# Fitting a minibinder to a DUF2789 protein

A proline at the start of a helix is the landmark of this site on a DUF2789 domain-containing protein from Pseudomonadota. A valine follows it, a phenylalanine lies nearby, and an aspartate sits at the edge of this largely hydrophobic patch.

Target sequence: MPIHSPEFIERCASFSDLFEQLGLPSSPVQIADFITEHHPLPDEVLLADAPFWSTAQAQFLREQKQLDEPPWAILIDQLSAALRD

Starting minibinder, 88 residues: PEEELRRVRELARMGLSERVVVELIRFLARNVRSREMLRRLIREYYRVARENGVEVDLDLFVNFFIATKDKREKRIAKGVIEILRALQ

The two are predicted to dock like this:
Amino acid sequence: MPIHSPEFIERCASFSDLFEQLGLPSSPVQIADFITEHHPLPDEVLLADAPFWSTAQAQFLREQKQLDEPPWAILIDQLSAALRD
Amino acid sequence: PEEELRRVRELARMGLSERVVVELIRFLARNVRSREMLRRLIREYYRVARENGVEVDLDLFVNFFIATKDKREKRIAKGVIEILRALQ
């Protein structure tokens, strides 16, 4: 995806960015609704194994867990914790 | 709700930061008893914030909603996000 701010590359790491990356509705209310709808995720279920992801979403989450690099790793850990209560 | 209105005006004048969001939500969680009261307080917060040139960035409220482990704070933060979104 080309970036059209030629004078700098901004590192944006918001939950809106994460939800867009997952192909999910990403407004503030939609993020809050998603978490409310899907909590609690049992502690014994890996985030990527939760039943509400598409195959592509689960694959992204597994890949990012393997890489364990900012910004996605931090946001995904926070999302996982929020889903578990 | 005169004391609660005075407090949210005070917070609105302080600008928007993670600290102000924490203080606002925790104050609301302790004091708000109804959705009607929440809406009234948040409309006043928003009015005063705009009068003071504060841009109300919902990302900070989403961050608090995600981070808090307190169920009442989470419910209040969600309500605040909904009301602020409707005002914008």
């Amino acid at each position: 995806m080309p970036i059209h701010s030629p004078e700098f590359i901004e590192r944006c790491a918001s939950f809106s960015d994460l939800f867009e990356q997952l192909g999910l509705p990403s407004s503030p209310v939609q993020i809050a609704d998603f978490i409310t709808e899907h909590h609690p995720l049992p502690d014994e279920v890996l985030l990527a194994d939760a039943p509400f992801w598409s195959t592509a979403q689960a694959q992204f989450l597994r890949e990012q867990k393997q890489l364990d690099e900012p910004p996605w790793a931090i946001l995904i850990d926070q999302l996982s914790a929020a889903l578990r209560d | 709700p005169e004391e609660e209105l005075r407090r949210v005006r005070e917070l609105a004048r302080m600008g928007l930061s993670e600290r102000v969001v924490v203080e606002l939500i925790r104050f609301l969680a302790r004091n708000v008893r109804s959705r009607e009261m929440l809406r009234r307080l948040i409309r006043e917060y928003y009015r005063v914030a705009r009068e003071n040139g504060v841009e109300v960035d919902l990302d900070l409220f989403v961050n608090f909603f995600i981070a808090t482990k307190d169920k009442r704070e989470k419910r209040i933060a969600k309500g605040v996000i909904e009301i602020l979104r409707a005002l914008q």

Every structure and binding effect described here is computed rather than measured.

At the start, binder helix 4 lays L58, V62, F65 and I66 across the patch formed by target F15, P28, A32 and I35. From binder helix 5, I81, E82 and R85 gather around target V29, while K78 forms a salt bridge with target D33. All mutations are in the binder, and each design is built on and compared with the best design so far.

## V62I/F65S/I66L/I81V

V62I/F65S/I66L/I81V is predicted to be severely damaging, and the starting design stays. The variant has no reliable placement on the target, so we can reason only from the old contacts. Serine removes the ring that covered target A32 and I35, while the other mutations reshape the packing around target F15, P28 and V29. The lost ring is a natural suspect, but the effects cannot be separated.

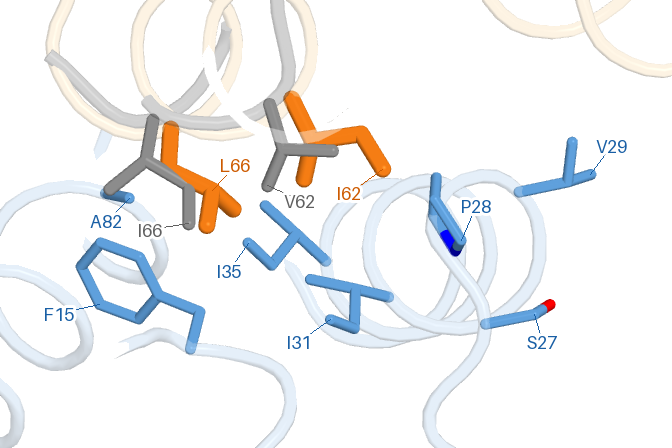
I66L and V62I laid onto the earlier pose near target F15, P28 and I35, with old side chains gray, new ones orange and target residues blue. In every panel, a dashed line is a polar contact in that particular model; the description keeps to bonds found in a majority of the models.

## V22E/F65H/I66A/R85E

V22E/F65H/I66A/R85E scores far above the start and becomes the best design so far. Binder E85 still rests against target V29 and now hydrogen-bonds to its backbone. V29 lies in the first turn of a helix, where free backbone amides should suit a carboxylate much better than an arginine.

Binder A66 keeps the contact with target F15 but gives up target I35 and Q78. Binder H65 covers the same residues as the phenylalanine did, and E22, in helix 2, makes no lasting target contact. Elsewhere, binder V62 gains target I31, and the binder's loop residue K69 hydrogen-bonds to the backbone of target A81 and R84. The smaller residue at 66 may let the binder settle differently, though no single mutation can take the credit.

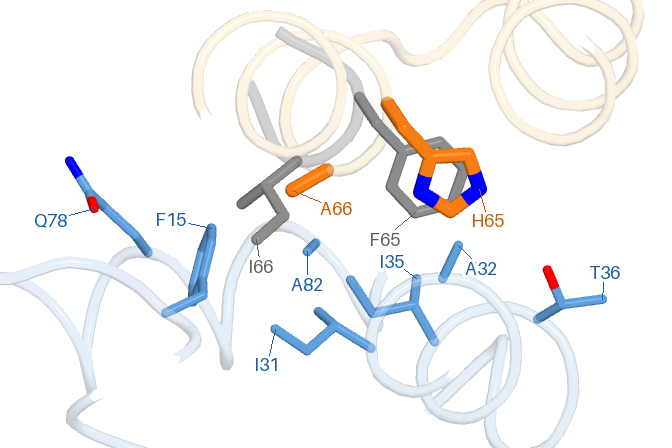
I66A and F65H beside target F15, A32, I35 and Q78.

## K74R

K74R is predicted to be neutral and is not kept. The lysine, in binder helix 5, only grazes target I35 and A82, whereas arginine reaches the A82 backbone with a hydrogen bond. That bond may merely repay the cost of ordering and desolvating a flexible side chain.

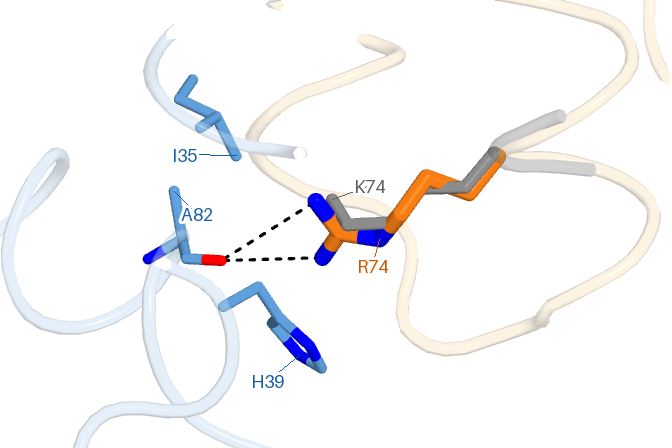
K74R with target I35, H39 and A82.

## L58H/H65Q/K69I/E85Y

With L58H/H65Q/K69I/E85Y, the design is predicted to bind far more weakly and is dropped. No convincing complex emerges. Isoleucine cannot replace the lysine's hydrogen bonds to target A81 and R84, and tyrosine takes away the carboxylate beside target V29. Binder position 58 also turns polar against target P28, and position 65 loses its ring. Any of these could contribute.

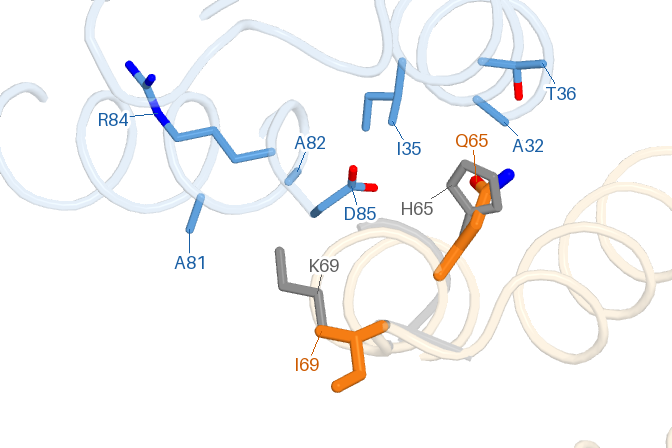
K69I and H65Q superimposed on the earlier pose, with target A32, I35, A81, R84 and D85.

## H65Y

H65Y is predicted to be tolerated, with no clear gain, so histidine stays. Tyrosine preserves the packing against target A32 and I35 and adds hydrogen bonds to target T36 and the A32 backbone. These polar groups could otherwise bond to water, which may be why the extra interactions count for so little.

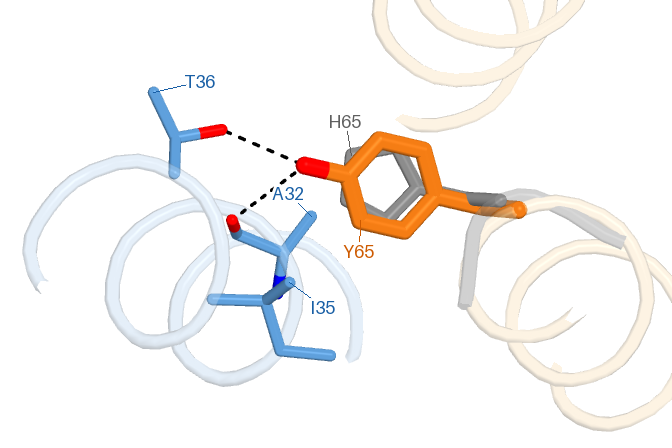
H65Y against target A32, I35 and T36.

## E82D

E82D scores far below the best design so far and is discarded. The glutamate, in binder helix 5, leans on target V29 despite lying near the like charge of target D33. With aspartate, the binder no longer has a well-defined position. Removing a methylene probably costs packing on the valine while keeping the charge, and aspartate is also a poorer helix former.

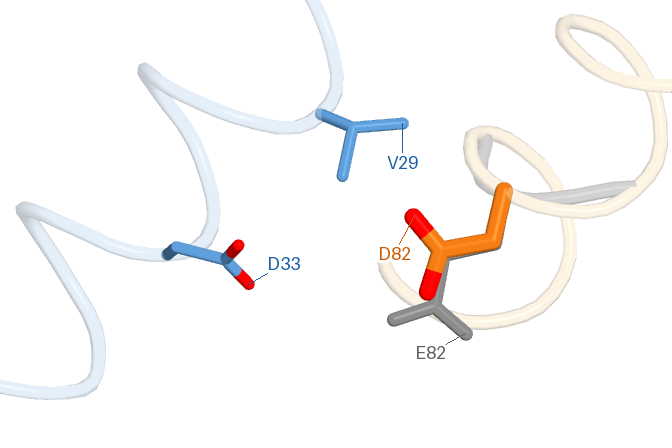
E82D overlaid on the earlier pose beside target V29 and D33.

## L58V/K74M/I81K/E85D

The prediction for L58V/K74M/I81K/E85D is strongly deleterious, and none of it is carried forward. The bound arrangement is uncertain, but the old contacts suggest reasons. Lysine puts a charge where binder I81 covered the nonpolar target P28 and V29, and aspartate may be too short to reach the V29 backbone. Valine offers less reach toward target P28, while binder K74 had little contact to lose.

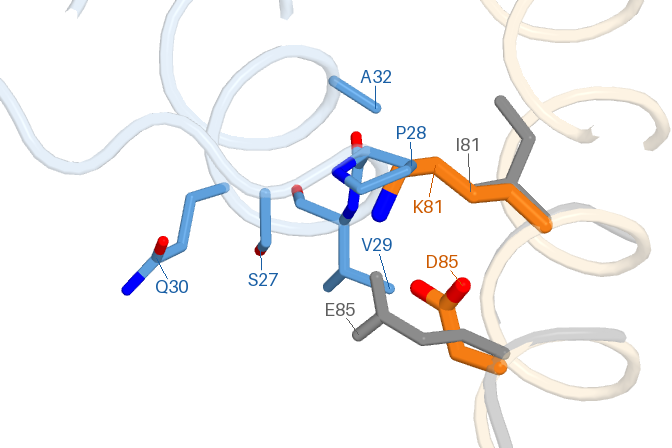
I81K and E85D placed on the earlier pose around target P28, V29 and A32.

## L58P/A66K/K78E/E82D

L58P/A66K/K78E/E82D is predicted to be very harmful and is set aside, with no trustworthy complex to inspect. K78E would turn the salt bridge with target D33 into a repulsion, A66K brings a long charged chain up to target F15, and proline may disturb binder helix 4. Since E82D is damaging alone, the result says little about the other three.

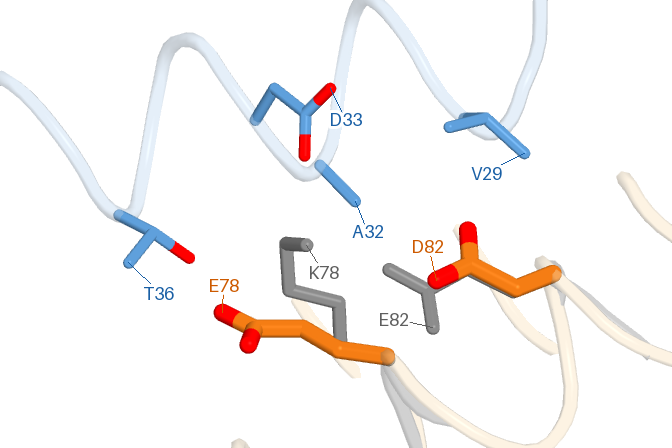
K78E and E82D mapped onto the earlier pose, with target V29, A32, D33 and T36.

## D59I/E85R

D59I/E85R is predicted to bind much more weakly and is not retained. Binder D59 only brushes target S14, whereas binder E85 hydrogen-bonds to the target V29 backbone. The variant cannot be placed with confidence. Returning to arginine at the start of the target helix seems the likelier cause, although D59I is not tested alone.

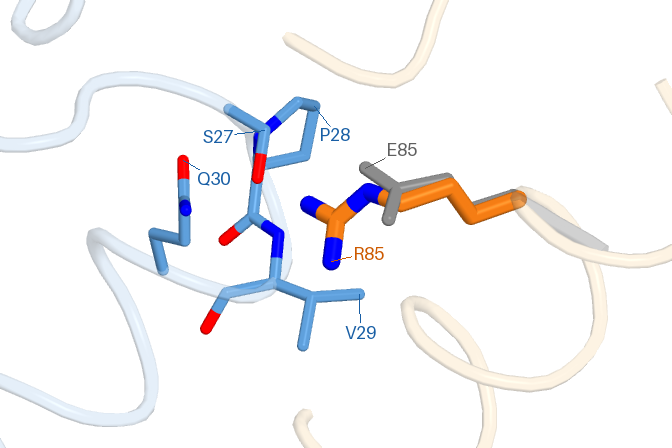
E85R laid onto the earlier pose near target S27, P28, V29 and Q30.

## L58V/K78R/I81V/E82D

L58V/K78R/I81V/E82D scores far below the best design so far, which stands. Each mutation preserves chemical class, yet no clear binding mode remains. Three of them shorten side chains around target P28 and V29, and arginine changes the shape of the charge facing target D33. E82D could account for the loss by itself.

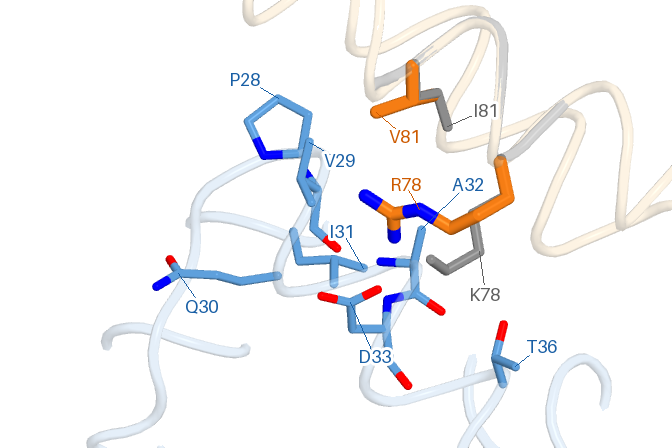
K78R and I81V superimposed on the earlier pose, with target P28, V29, D33 and T36.

## R75E

R75E is predicted to be beneficial and is carried forward. Neither residue at this position in binder helix 5 holds a contact with the target, so the contacts do not explain the gain. One possibility is that glutamate steadies the helix by offsetting nearby positive charges, such as binder K74 and K78.

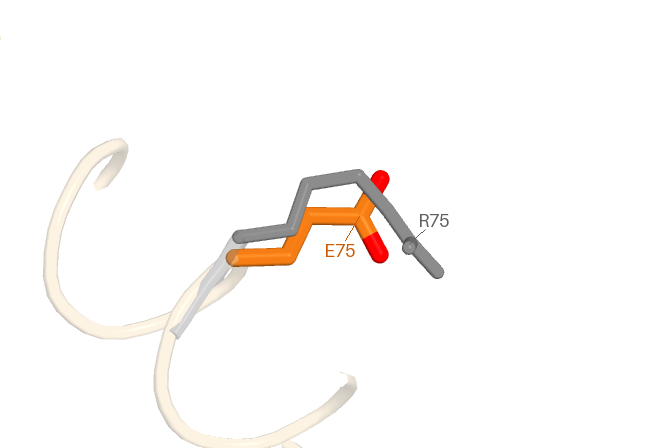
R75E on the binder, with no target residue near enough to be drawn.

## A66V/E85Q

A66V/E85Q scores below the best design so far and is left behind. Valine keeps target F15 and adds target Q78, and glutamine retains both the packing and the backbone hydrogen bond at target V29. Binder K69, however, loses its bond to target R84. Extra bulk at 66 may nudge the neighbouring loop, or a neutral amide may suit the start of the target helix less well than a carboxylate.

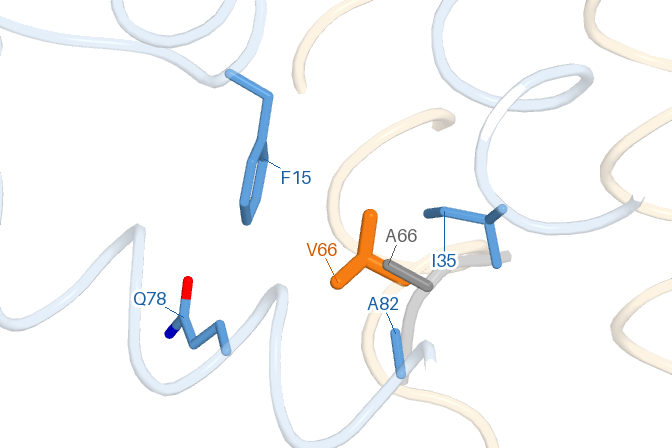
A66V among target F15, I35, Q78 and A82.

## L41F

L41F is predicted to be harmless but brings no advantage, and leucine stays. The position lies in binder helix 3, where neither side chain engages the target consistently.

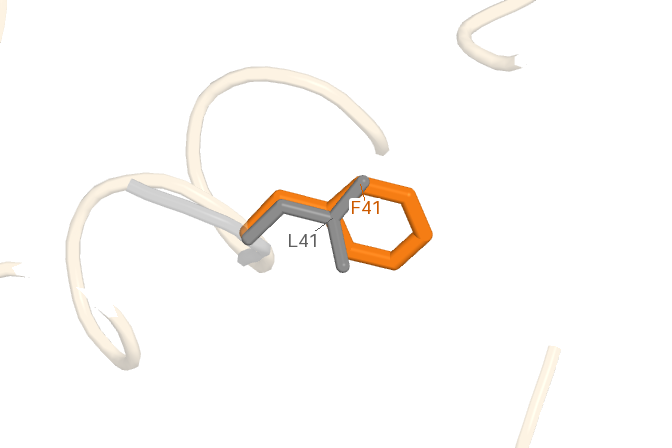
L41F on the binder, with no target residue in drawing range.

## P1M

P1M scores about level with the best design so far and is not adopted. The binder's first residue has no stable contact with the target as either proline or methionine.

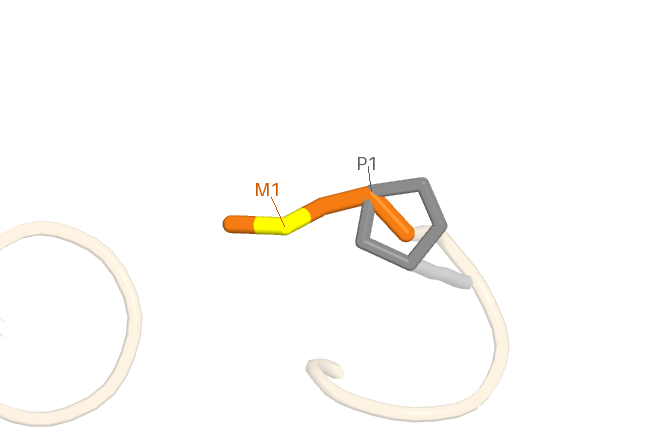
P1M on the binder, with no target residue close enough to show.

## L58P/A66G/I81L/E82D

For L58P/A66G/I81L/E82D, binding is predicted to be far weaker, and the design is rejected. Its position on the target is unresolved. Glycine removes the methyl group that met target F15, both glycine and proline can destabilize binder helix 4, and leucine alters the fit over target P28 and V29. Once again, E82D prevents us from judging the others.

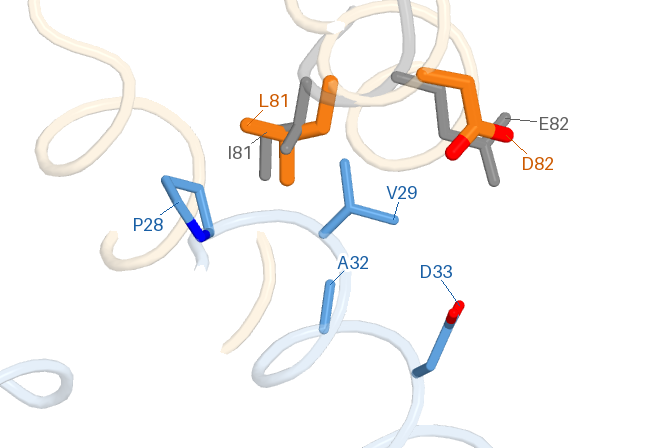
I81L and E82D overlaid on the earlier pose near target P28, V29, A32 and D33.

## E85M

E85M is predicted to be highly deleterious, so glutamate stays. No dependable pose is found. Methionine could in principle pack against target V29, but it is a poor partner for the backbone there. This single mutation is the cleanest evidence that binder position 85 needs its polar end group.

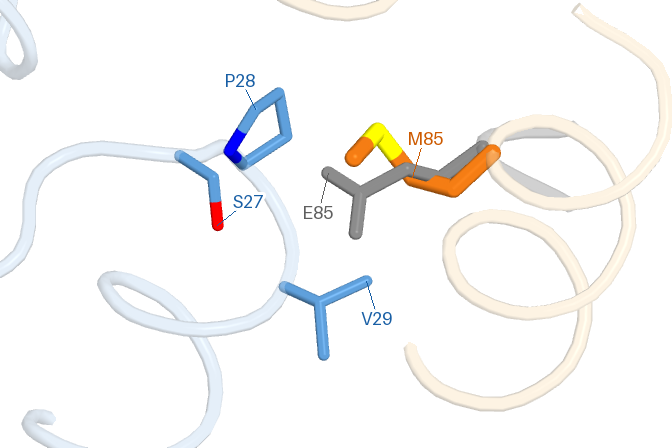
E85M placed on the earlier pose beside target S27, P28 and V29.

## H65F/K74R

H65F/K74R is predicted to bind more tightly, and both mutations are kept. Phenylalanine, the starting residue, returns to target A32 and I35, and arginine hydrogen-bonds to the target A82 backbone. Binder V62 loses its contact with target I31.

K74R alone was neutral, which points toward the more hydrophobic ring as the source of the gain. That test preceded R75E, however, so a joint effect remains possible. The result also suggests that F65H may simply have been a passenger in the earlier improvement.

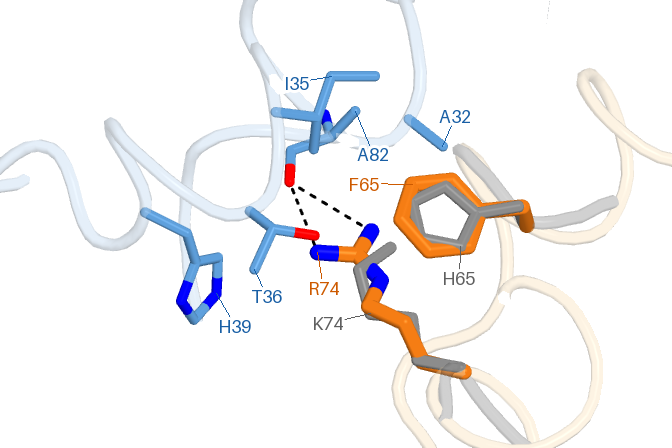
H65F and K74R with target A32, I35, T36, H39 and A82.

## What the target asks of a binder

The best design overall carries V22E/I66A/K74R/R75E/R85E. It scores far above the start, and its interface is predicted with confidence.

Final sequence: PEEELRRVRELARMGLSERVVEELIRFLARNVRSREMLRRLIREYYRVARENGVEVDLDLFVNFFAATKDKREREIAKGVIEILEALQ

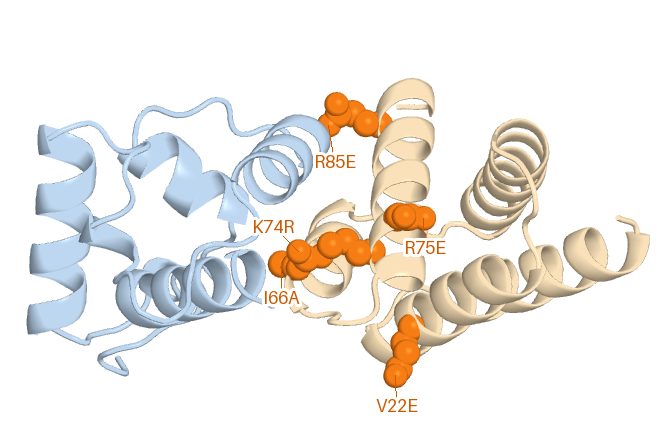
The whole final complex, with the target pale blue, the binder pale orange and side chains that differ from the start as orange spheres.

The predictions favor a hydrophobic centre, with binder L58, V62 and I81 around target P28 and a ring at binder position 65 over target A32 and I35. Histidine and tyrosine perform alike there, and phenylalanine, together with R74, gives the best design. Alanine at binder position 66 is enough to meet target F15, although its contribution is never isolated.

The clearest preferences lie beside target V29. Binder position 85 favors glutamate, which hydrogen-bonds to the backbone at the start of the target helix, and position 82 favors glutamate over the shorter aspartate. Around the rim, the best design pairs binder K78 with target D33 and uses binder K69 and R74 to reach the backbone of target A81, A82 and R84. Glutamate at binder position 75 is predicted to help without a steady contact.

The predictions argue most directly against aspartate at binder position 82 and methionine at 85. More tentatively, since these mutations come in groups, they disfavor lysine in the hydrophobic centre, proline or glycine in helix 4, and a reversed charge at binder position 78. An added hydrogen bond at the rim does not by itself guarantee better predicted binding.